# Editing a nanobody against an HPt domain-containing protein

The target, an HPt domain-containing protein from Paracoccaceae: MAQVSRLRCDEAMALDPARLVVLYAELGQDAAERVISAAMEDLAGHLNMLEDAATIGHRTRLRRTIAEICVLAEQVGLTSMVRVARHLAQCVEQDDPIAQSAVMARLGRIAERSLTEVWDLGDLSS

The starting nanobody: QVQLVESGGGLVQAGGSLRLSCAASGFTYSIYIMAWYRQAPGKEREWVAAIFTLTGITKYADSVKGRFTISRDNAKNTVYLQMNSLKPEDTAVYYCYVFADRNYWGQGTQVTVSA

Co-folded model of the target and the binder:
């Protein structure tokens, strides 16, 4: 029972295949892989900035960083991450630190899942 | 300051084993991936094995599946590559790789497998 929510998160974490097809068709394999890799680096950096902002309790930085994560995730078709990031913004506005901590952990899991999918494409290290 | 310190390379006869290690230090950011790549002379660098740090999922290139094992010591933030049943085609410089806020690369360690 306790682990059911983690299992459900896993089913919703895939990169949007339609977005990937468009990127590959428009840019070619090498350029599309560079765009995806750069976006994943930017996203990882923002997730770390989010952790820093949460640690020091900087609400303005939290809100800004969450908004930036949403923009990056939408650009590469990470719809589950957008949904969870919006939930995190709500937790921050409601000043709910227990929910905030749980949703931040979920963002980390979604990010790792997305990285495993990108790795299977052969894109991340370029 | 971030450092990746590799060790364990060397010369070994075909069929032998080596264990590579890479100690990651100086990271203030969450590490998401630790991996090994290799580059043989005149070839492009290729990934060999990866471990995803949150769940411990591991992945292997087809050419090394069943022979190589990647593992991690979370307490020391160190990644290992156990290489068994080595072949001459495994000869390469092996690079430690970390993905955190960006890509980080070690200096490489030479592995030479003689016939």
């Amino acid at each position: 029972m306790a682990q059911v929510s983690r299992l459900r998160c896993d089913e919703a974490m895939a990169l949007d295949p339609a977005r990937l097809v468009v990127l590959y068709a428009e840019l070619g394999q090498d350029a599309a892989e560079r765009v995806i890799s750069a976006a994943m680096e930017d996203l990882a950096g923002h997730l770390n900035m989010l952790e820093d902002a949460a640690t020091i309790g900087h609400r303005t930085r939290l809100r800004r960083t969450i908004a930036e994560i949403c923009v990056l995730a939408e650009q590469v078709g990470l719809t589950s991450m957008v949904r969870v990031a919006r939930h995190l913004a709500q937790c921050v506005e409601q000043d709910d630190p227990i929910a905030q901590s749980a949703v931040m952990a979920r963002l980390g899991r979604i990010a790792e899942r997305s990285l495993t999918e990108v790795w299977d494409l052969g894109d991340l290290s370029s | 300051q971030v450092q990746l310190v590799e060790s364990g390379g060397g010369l070994v006869q075909a069929g032998g084993s080596l264990r590579l290690s890479c100690a990651a230090s100086g990271f203030t950011y969450s590490i998401y991936i630790m991996a090994w790549y290799r580059q043989a002379p005149g070839k492009e660098r290729e990934w060999v094995a990866a471990i995803f740090t949150l769940t411990g999922i591991t992945k292997y290139a087809d050419s090394v599946k069943g022979r190589f094992t990647i593992s991690r010591d979370n307490a020391k933030n160190t990644v290992y590559l156990q290489m068994n049943s080595l072949k001459p085609e495994d000869t390469a410089v092996y690079y430690c790789y970390v993905f955190a806020d960006r890509n980080y690369w070690g200096q490489g360690t030479q592995v030479t497998v003689s016939a």

Residues are numbered sequentially along each chain, without an antibody numbering scheme. All structures, and all judgments about binding, were computed rather than measured.

The site spanned two helical stretches of the target, Glu41 to Asp52 and Gly108 to Asp120, plus the loop residues Leu124 and Ser125. The nanobody's CDR1 reached both stretches, CDR3 lay mainly against the first, and CDR2 lay against the second. Framework Tyr37 and Trp47 helped surround target Trp119. Each trial edited the parent sequence, meaning the best design up to that point.

## Trial 1: p.Tyr32Val, p.Ile33Val and p.Phe52Ile

Predicted binding with these edits worsened sharply. In the parent, CDR1 Tyr32 and Ile33 and CDR2 Phe52 all met target Leu115, and the latter two also covered Trp119. The variant had no reliable pose. Shrinking these side chains together probably left the hydrophobic patch poorly filled.

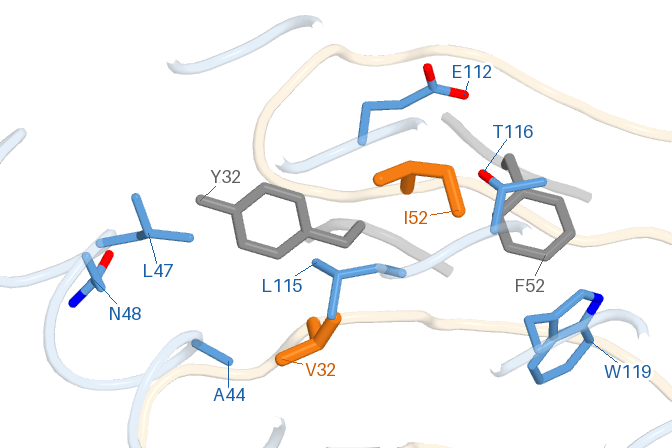
The p.Phe52Ile and p.Tyr32Val edits near target Ala44, Leu115 and Trp119, with old side chains gray, new ones orange and target residues blue. Each close-up shows one of several predicted models, with close polar atoms joined by dashes; a bond that most other predictions lack is treated as absent in the text.

## Trial 2: p.Ser30Asn, p.Tyr32Leu and p.Ala35Tyr

The predicted outlook for these CDR1 edits was strongly negative. Binder Ser30 had hydrogen-bonded to target Asn48 and Glu51, Tyr32 had rested on Ala44 and Leu115, and Ala35 had adjoined Trp119. No dependable pose emerged, so the loss of one ring and crowding by another remained only possible explanations.

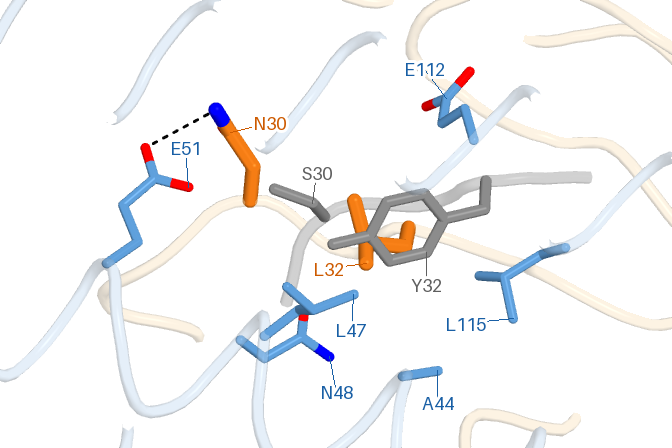
The p.Tyr32Leu and p.Ser30Asn edits near target Ala44, Asn48, Glu51 and Leu115.

## Trial 3: p.Tyr32Trp, p.Phe99Leu and p.Asn103Ser

Placed in the parent sequence, these edits shifted predicted binding very favorably, and all were carried forward. Binder Trp32 kept tyrosine's contacts and added target Leu47, Gly108, Ala111 and Glu112, suggesting that the broader indole better spanned the two helices.

In CDR3, Leu99 stayed on target Glu41 and Ala44 but gave up Leu115 and Leu124, while Ser103 preserved the hydrogen bond to Glu41. Binder Asp101 gained a backbone hydrogen bond to target Gly45, although Ile33, Ala35 and Tyr37 lost some packing. No edit's share of the gain was isolated.

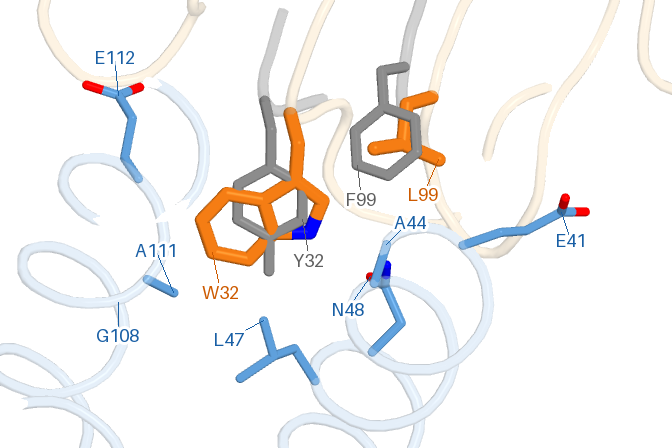
The p.Tyr32Trp and p.Phe99Leu edits near target Glu41, Ala44, Leu47 and Gly108.

## Trial 4: p.Ile33Leu and p.Thr53Ala

According to the prediction, this variant bound far worse than the parent sequence. Binder Leu33 still lay on target Trp119, and CDR2 Ala53 made a backbone hydrogen bond to Glu112, which threonine had only grazed. These contacts did not explain the decline.

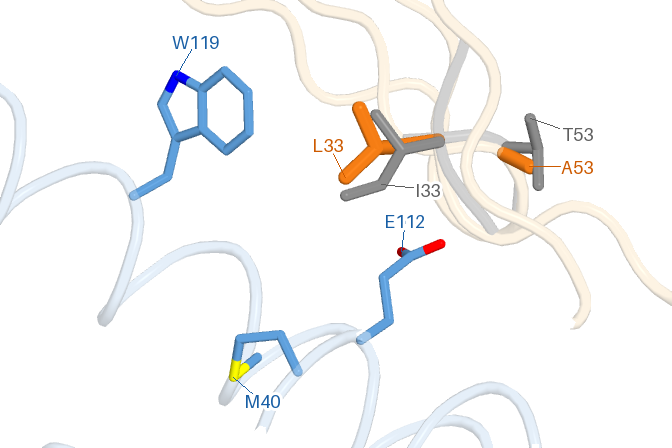
The p.Ile33Leu and p.Thr53Ala edits near target Met40, Glu112 and Trp119.

## Trial 5: p.Tyr29Gly, p.Ile31Gln and p.Asp101Tyr

The computed outcome of these changes was an improvement, and the variant became the parent sequence. In place of aspartate's backbone bond to target Gly45, binder Tyr101 packed against Asn48 and Met49 and hydrogen-bonded to Asp52. A neutral ring with a hydroxyl plausibly suited this partly greasy, partly acidic surface.

In CDR1, Gly29 surrendered most of tyrosine's contact with target Asn48, and position 31 made no lasting contact before or after. Binder Trp32 gained a hydrogen bond to target Asn48 while leaving Ala111 and Glu112, and binder Ile33 regained Leu115.

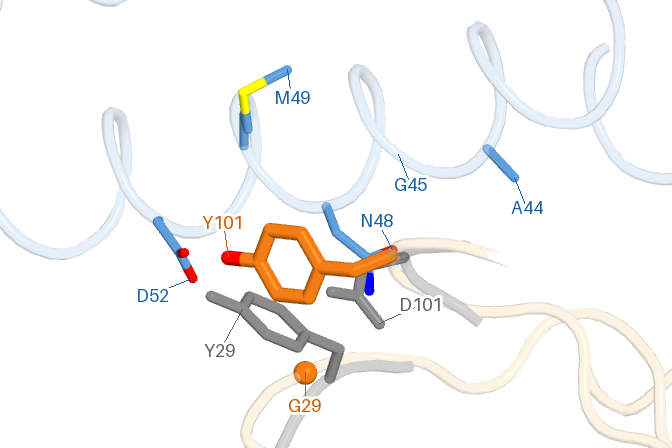
The p.Asp101Tyr and p.Tyr29Gly edits near target Gly45, Asn48, Met49 and Asp52.

## Trial 6: p.Thr28His and p.Thr53Gly

Modelled binding with this pair improved, and both edits were kept. CDR1 position 28 went from brushing target Asp52 to brushing Asn48, and position 53 remained marginal to Glu112. Binder Tyr101 gained packing on target Asp52, so the benefit may have come indirectly, through how the loops settled.

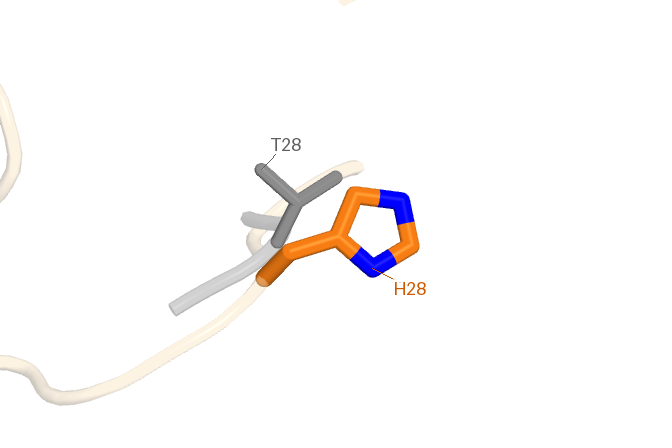
The p.Thr28His edit, with no target residue near enough to be drawn.

## Trial 7: p.Leu54Asn and p.Thr55Asp

The computed outlook for these CDR2 edits was strongly negative. Both positions retained backbone hydrogen bonds to target Glu112, but Asn54 lost leucine's packing on Arg109 and Glu112. Asp55 replaced a hydroxyl that bonded to Glu112 with a nearby negative charge, which probably repelled it. Binder Phe52 also lost contact with that glutamate.

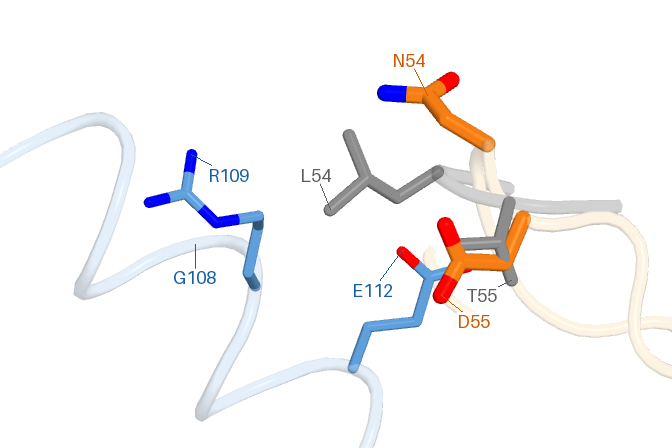
The p.Leu54Asn and p.Thr55Asp edits near target Arg109 and Glu112.

## Trial 8: p.Trp32Tyr, p.Leu99Phe and p.Tyr101Asp

Restoring these starting residues shifted predicted binding very unfavorably. The edits removed the binder's indole between the helices and its ring on target Asn48, Met49 and Asp52, while enlarging the side chain beside Glu41. No trustworthy pose remained. The starting design had accommodated all three, so their effect apparently depended on the other accumulated edits.

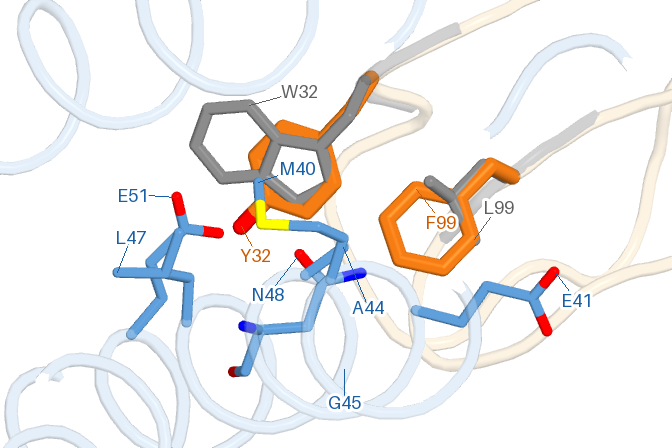
The p.Trp32Tyr and p.Leu99Phe edits near target Glu41, Ala44 and Leu47, with the variant laid onto the parent's pose.

## Trial 9: p.Ala50Met, p.Phe52Val and p.Gly53Tyr

This CDR2 variant was predicted to bind far worse than the parent sequence. Phe52 had covered target Glu112, Leu115, Thr116 and Trp119, whereas valine merely skimmed Thr116. Met50 and Tyr53 reached no new partners, and binder Leu54 and Tyr101 lost some packing. Extra bulk nearby apparently could not substitute for the ring.

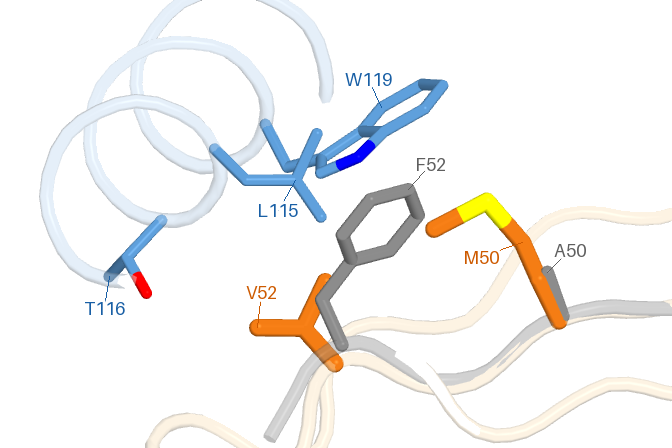
The p.Phe52Val and p.Ala50Met edits near target Leu115, Thr116 and Trp119, with the parent laid onto the new pose.

## Trial 10: p.Leu54Ser and p.Ser103Pro

The modelled outcome of these changes was a large decline. Binder Ser54 kept the backbone bond to target Glu112 but no longer leaned on it or on Arg109. Pro103 touched target Glu41 but, lacking a donor, could not hydrogen-bond to it. Either loss could have contributed.

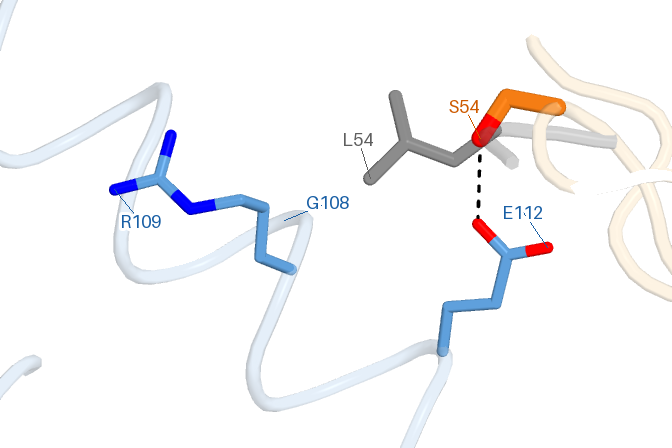
The p.Leu54Ser edit near target Gly108, Arg109 and Glu112.

## Trial 11: p.Phe52Thr, p.Leu99Phe and p.Tyr101Gln

Predicted binding with these edits worsened. Binder Thr52 reached target Glu112 and Thr116 but not the hydrophobic Leu115 and Trp119, and Gln101 lost tyrosine's hold on Asn48, Met49 and Asp52. Phe99 added target Met40 and Leu115, while binder Trp32 exchanged contacts at Ala44 and Asn48 for Ala111 and Glu112. The gains apparently did not repay the losses.

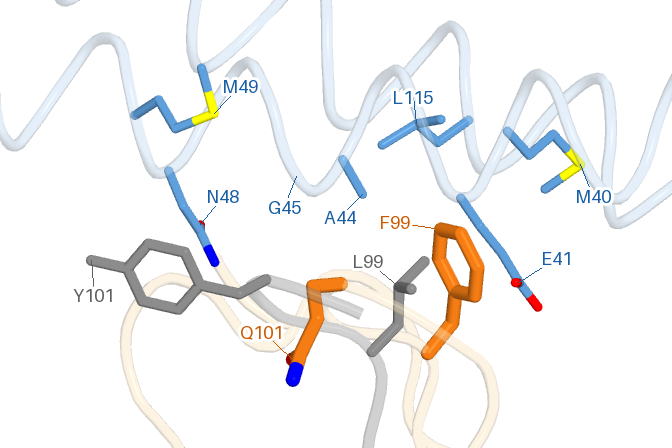
The p.Leu99Phe and p.Tyr101Gln edits near target Met40, Asn48, Met49 and Leu115.

## Trial 12: p.Ile57Asn and p.Ser103Asn

The predicted outlook for this pair was negative. CDR2 position 57 lost its faint touch on target Glu112, and Asn103 lost serine's hydrogen bond to Glu41. Asparagine had made that bond in the starting design, so its fit probably depended on the surrounding loop.

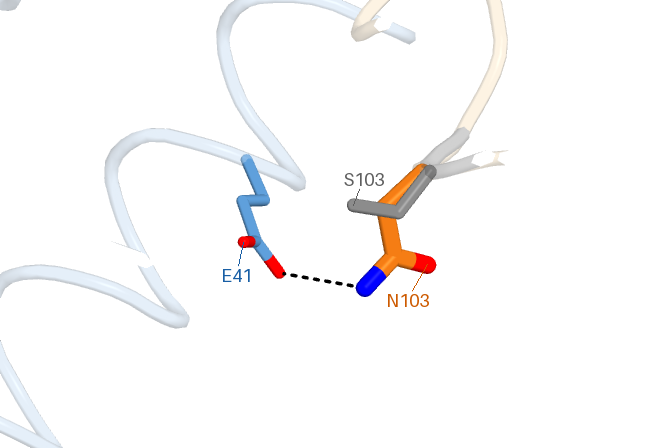
The p.Ser103Asn edit beside target Glu41.

## Trial 13: p.Ile33Val, p.Leu54Thr and p.Tyr101His

In the parent sequence, these edits shifted computed binding unfavorably. Binder Val33 preserved isoleucine's contacts. Thr54 added a hydrogen bond to target Glu112 but lost leucine's packing, and His101 bonded to Asn48 and Asp52 but missed Met49. The new polar contacts seemed a poor trade for nonpolar coverage.

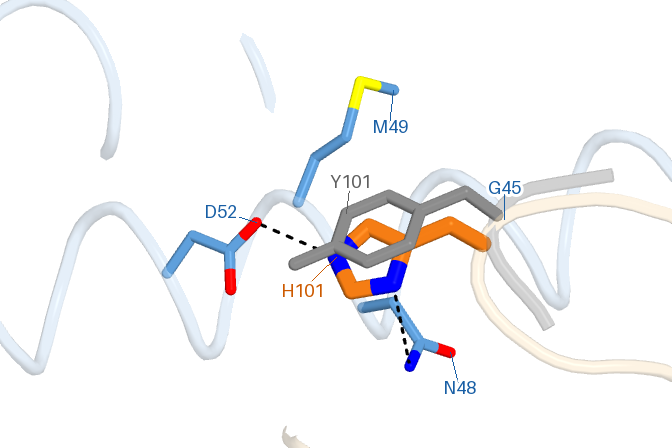
The p.Tyr101His edit near target Asn48, Met49 and Asp52.

## Trial 14: p.Leu54Glu and p.Ile57Tyr

According to the prediction, this variant bound worse than the parent sequence. Binder Glu54 kept only the backbone bond to target Glu112, forming no salt bridge with nearby Arg109. Tyr57 gained packing on target Thr116, which apparently did not compensate.

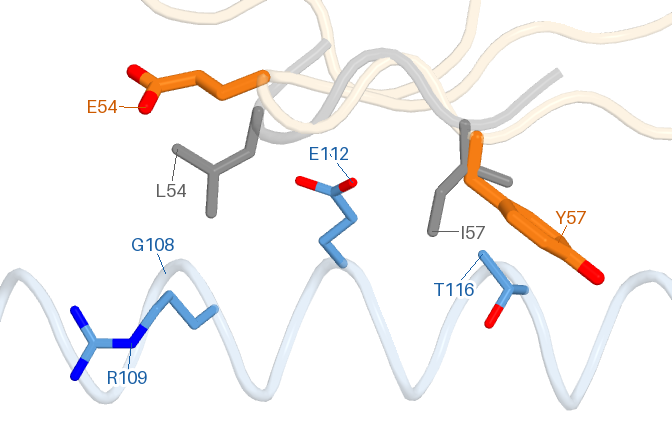
The p.Leu54Glu and p.Ile57Tyr edits near target Arg109, Glu112 and Thr116.

## Trial 15: p.Trp32Leu, p.Phe52Tyr and p.Tyr101Leu

The predicted outcome was a steep decline, with no credible pose. Leucine could supply neither binder Trp32's hydrogen bonds to target Ala44 and Asn48 nor binder Tyr101's bond to Asp52. Tyr52 added a hydroxyl to a ring that had faced target Leu115 and Trp119. The individual costs could not be separated.

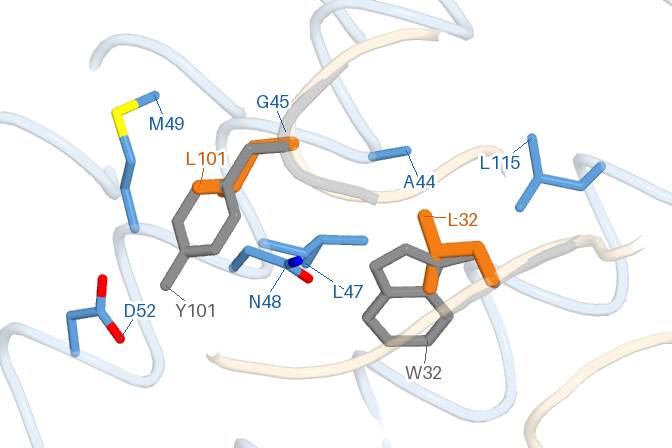
The p.Trp32Leu and p.Tyr101Leu edits near target Ala44, Asn48 and Asp52, with the variant laid onto the parent's pose.

## Trial 16: p.Leu54Tyr and p.Ile57Arg

Modelled binding with this pair worsened greatly. Binder Tyr54 retained leucine's contacts, added target Gly108 and hydrogen-bonded to the Ala105 backbone. Arg57 only grazed target Thr116, which binder Lys59 no longer packed against. The contacts offered little explanation for so large a drop.

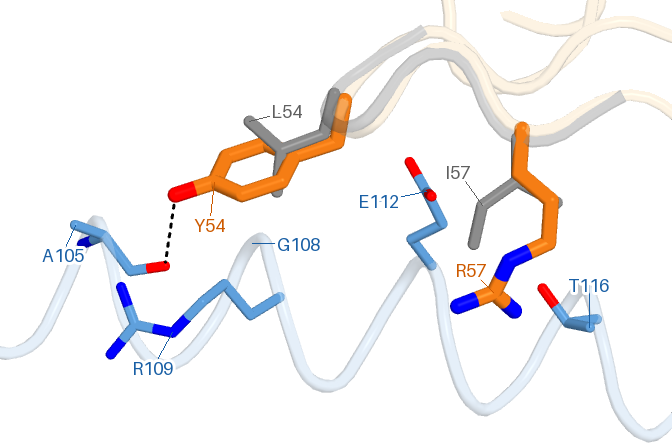
The p.Leu54Tyr and p.Ile57Arg edits near target Ala105, Arg109, Glu112 and Thr116.

## Trial 17: p.Ile33Phe, p.Leu54Asp and p.Tyr101Pro

The computed outlook was strongly negative, and the variant lacked a reliable pose. Binder Phe33 may have crowded target Leu115 and Trp119, where isoleucine had fitted. Asp54 put an acid where leucine had met target Glu112, and Pro101 removed the ring and hydroxyl that had engaged target Asn48, Met49 and Asp52.

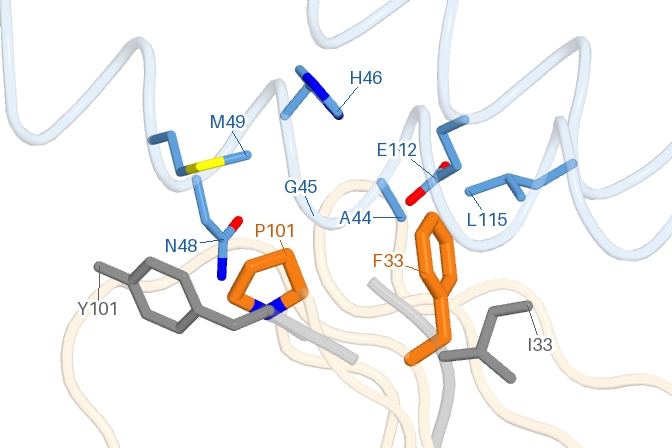
The p.Tyr101Pro and p.Ile33Phe edits near target Asn48, Met49 and Leu115, with the variant laid onto the parent's pose.

## The resulting design

The best design came from trial 6 and included the edits of trials 3 and 5: QVQLVESGGGLVQAGGSLRLSCAASGFHGSQWIMAWYRQAPGKEREWVAAIFGLTGITKYADSVKGRFTISRDNAKNTVYLQMNSLKPEDTAVYYCYVLAYRSYWGQGTQVTVSA

It had a confidently modelled interface and was predicted to bind far better than the starting nanobody.

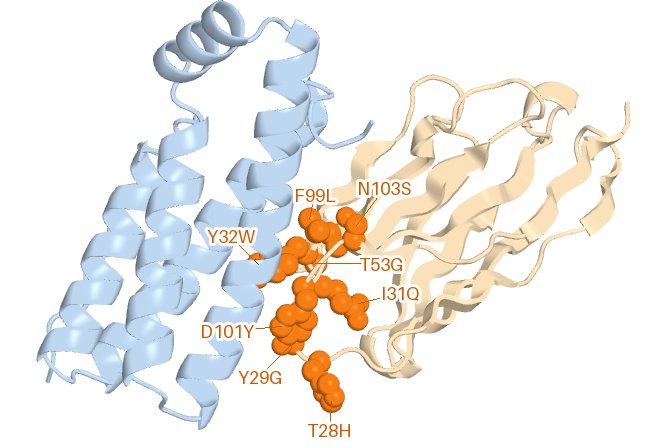
The final complex, with the target pale blue, the binder pale orange and side chains that differ from the start as orange spheres.

## What this target wants from a binder

Because edits came in groups, preferences at single positions remain inferences. The predictions favored large aromatics at three binder positions: Trp32 between the helices, Phe52 over target Leu115 and Trp119, and Tyr101 along target Asn48, Met49 and Asp52. Medium aliphatic side chains suited the supporting positions, with Ile33 on target Leu115 and Trp119, Leu54 on Arg109 and Glu112, and Leu99 on Glu41 and Ala44.

The target's acids were met by binder donors: the hydroxyls of Ser30 at Glu51, Thr55 at Glu112 and Ser103 at Glu41. Binder Lys59, paired with target Asp120, and framework Tyr37 and Trp47, around target Trp119, were present throughout but never varied.

The predictions argued against shrinking the three aromatics, placing acids near target Glu112, replacing binder Leu54 with polar residues, or putting proline at binder positions 101 and 103. Additional contacts alone did not guarantee better predicted binding.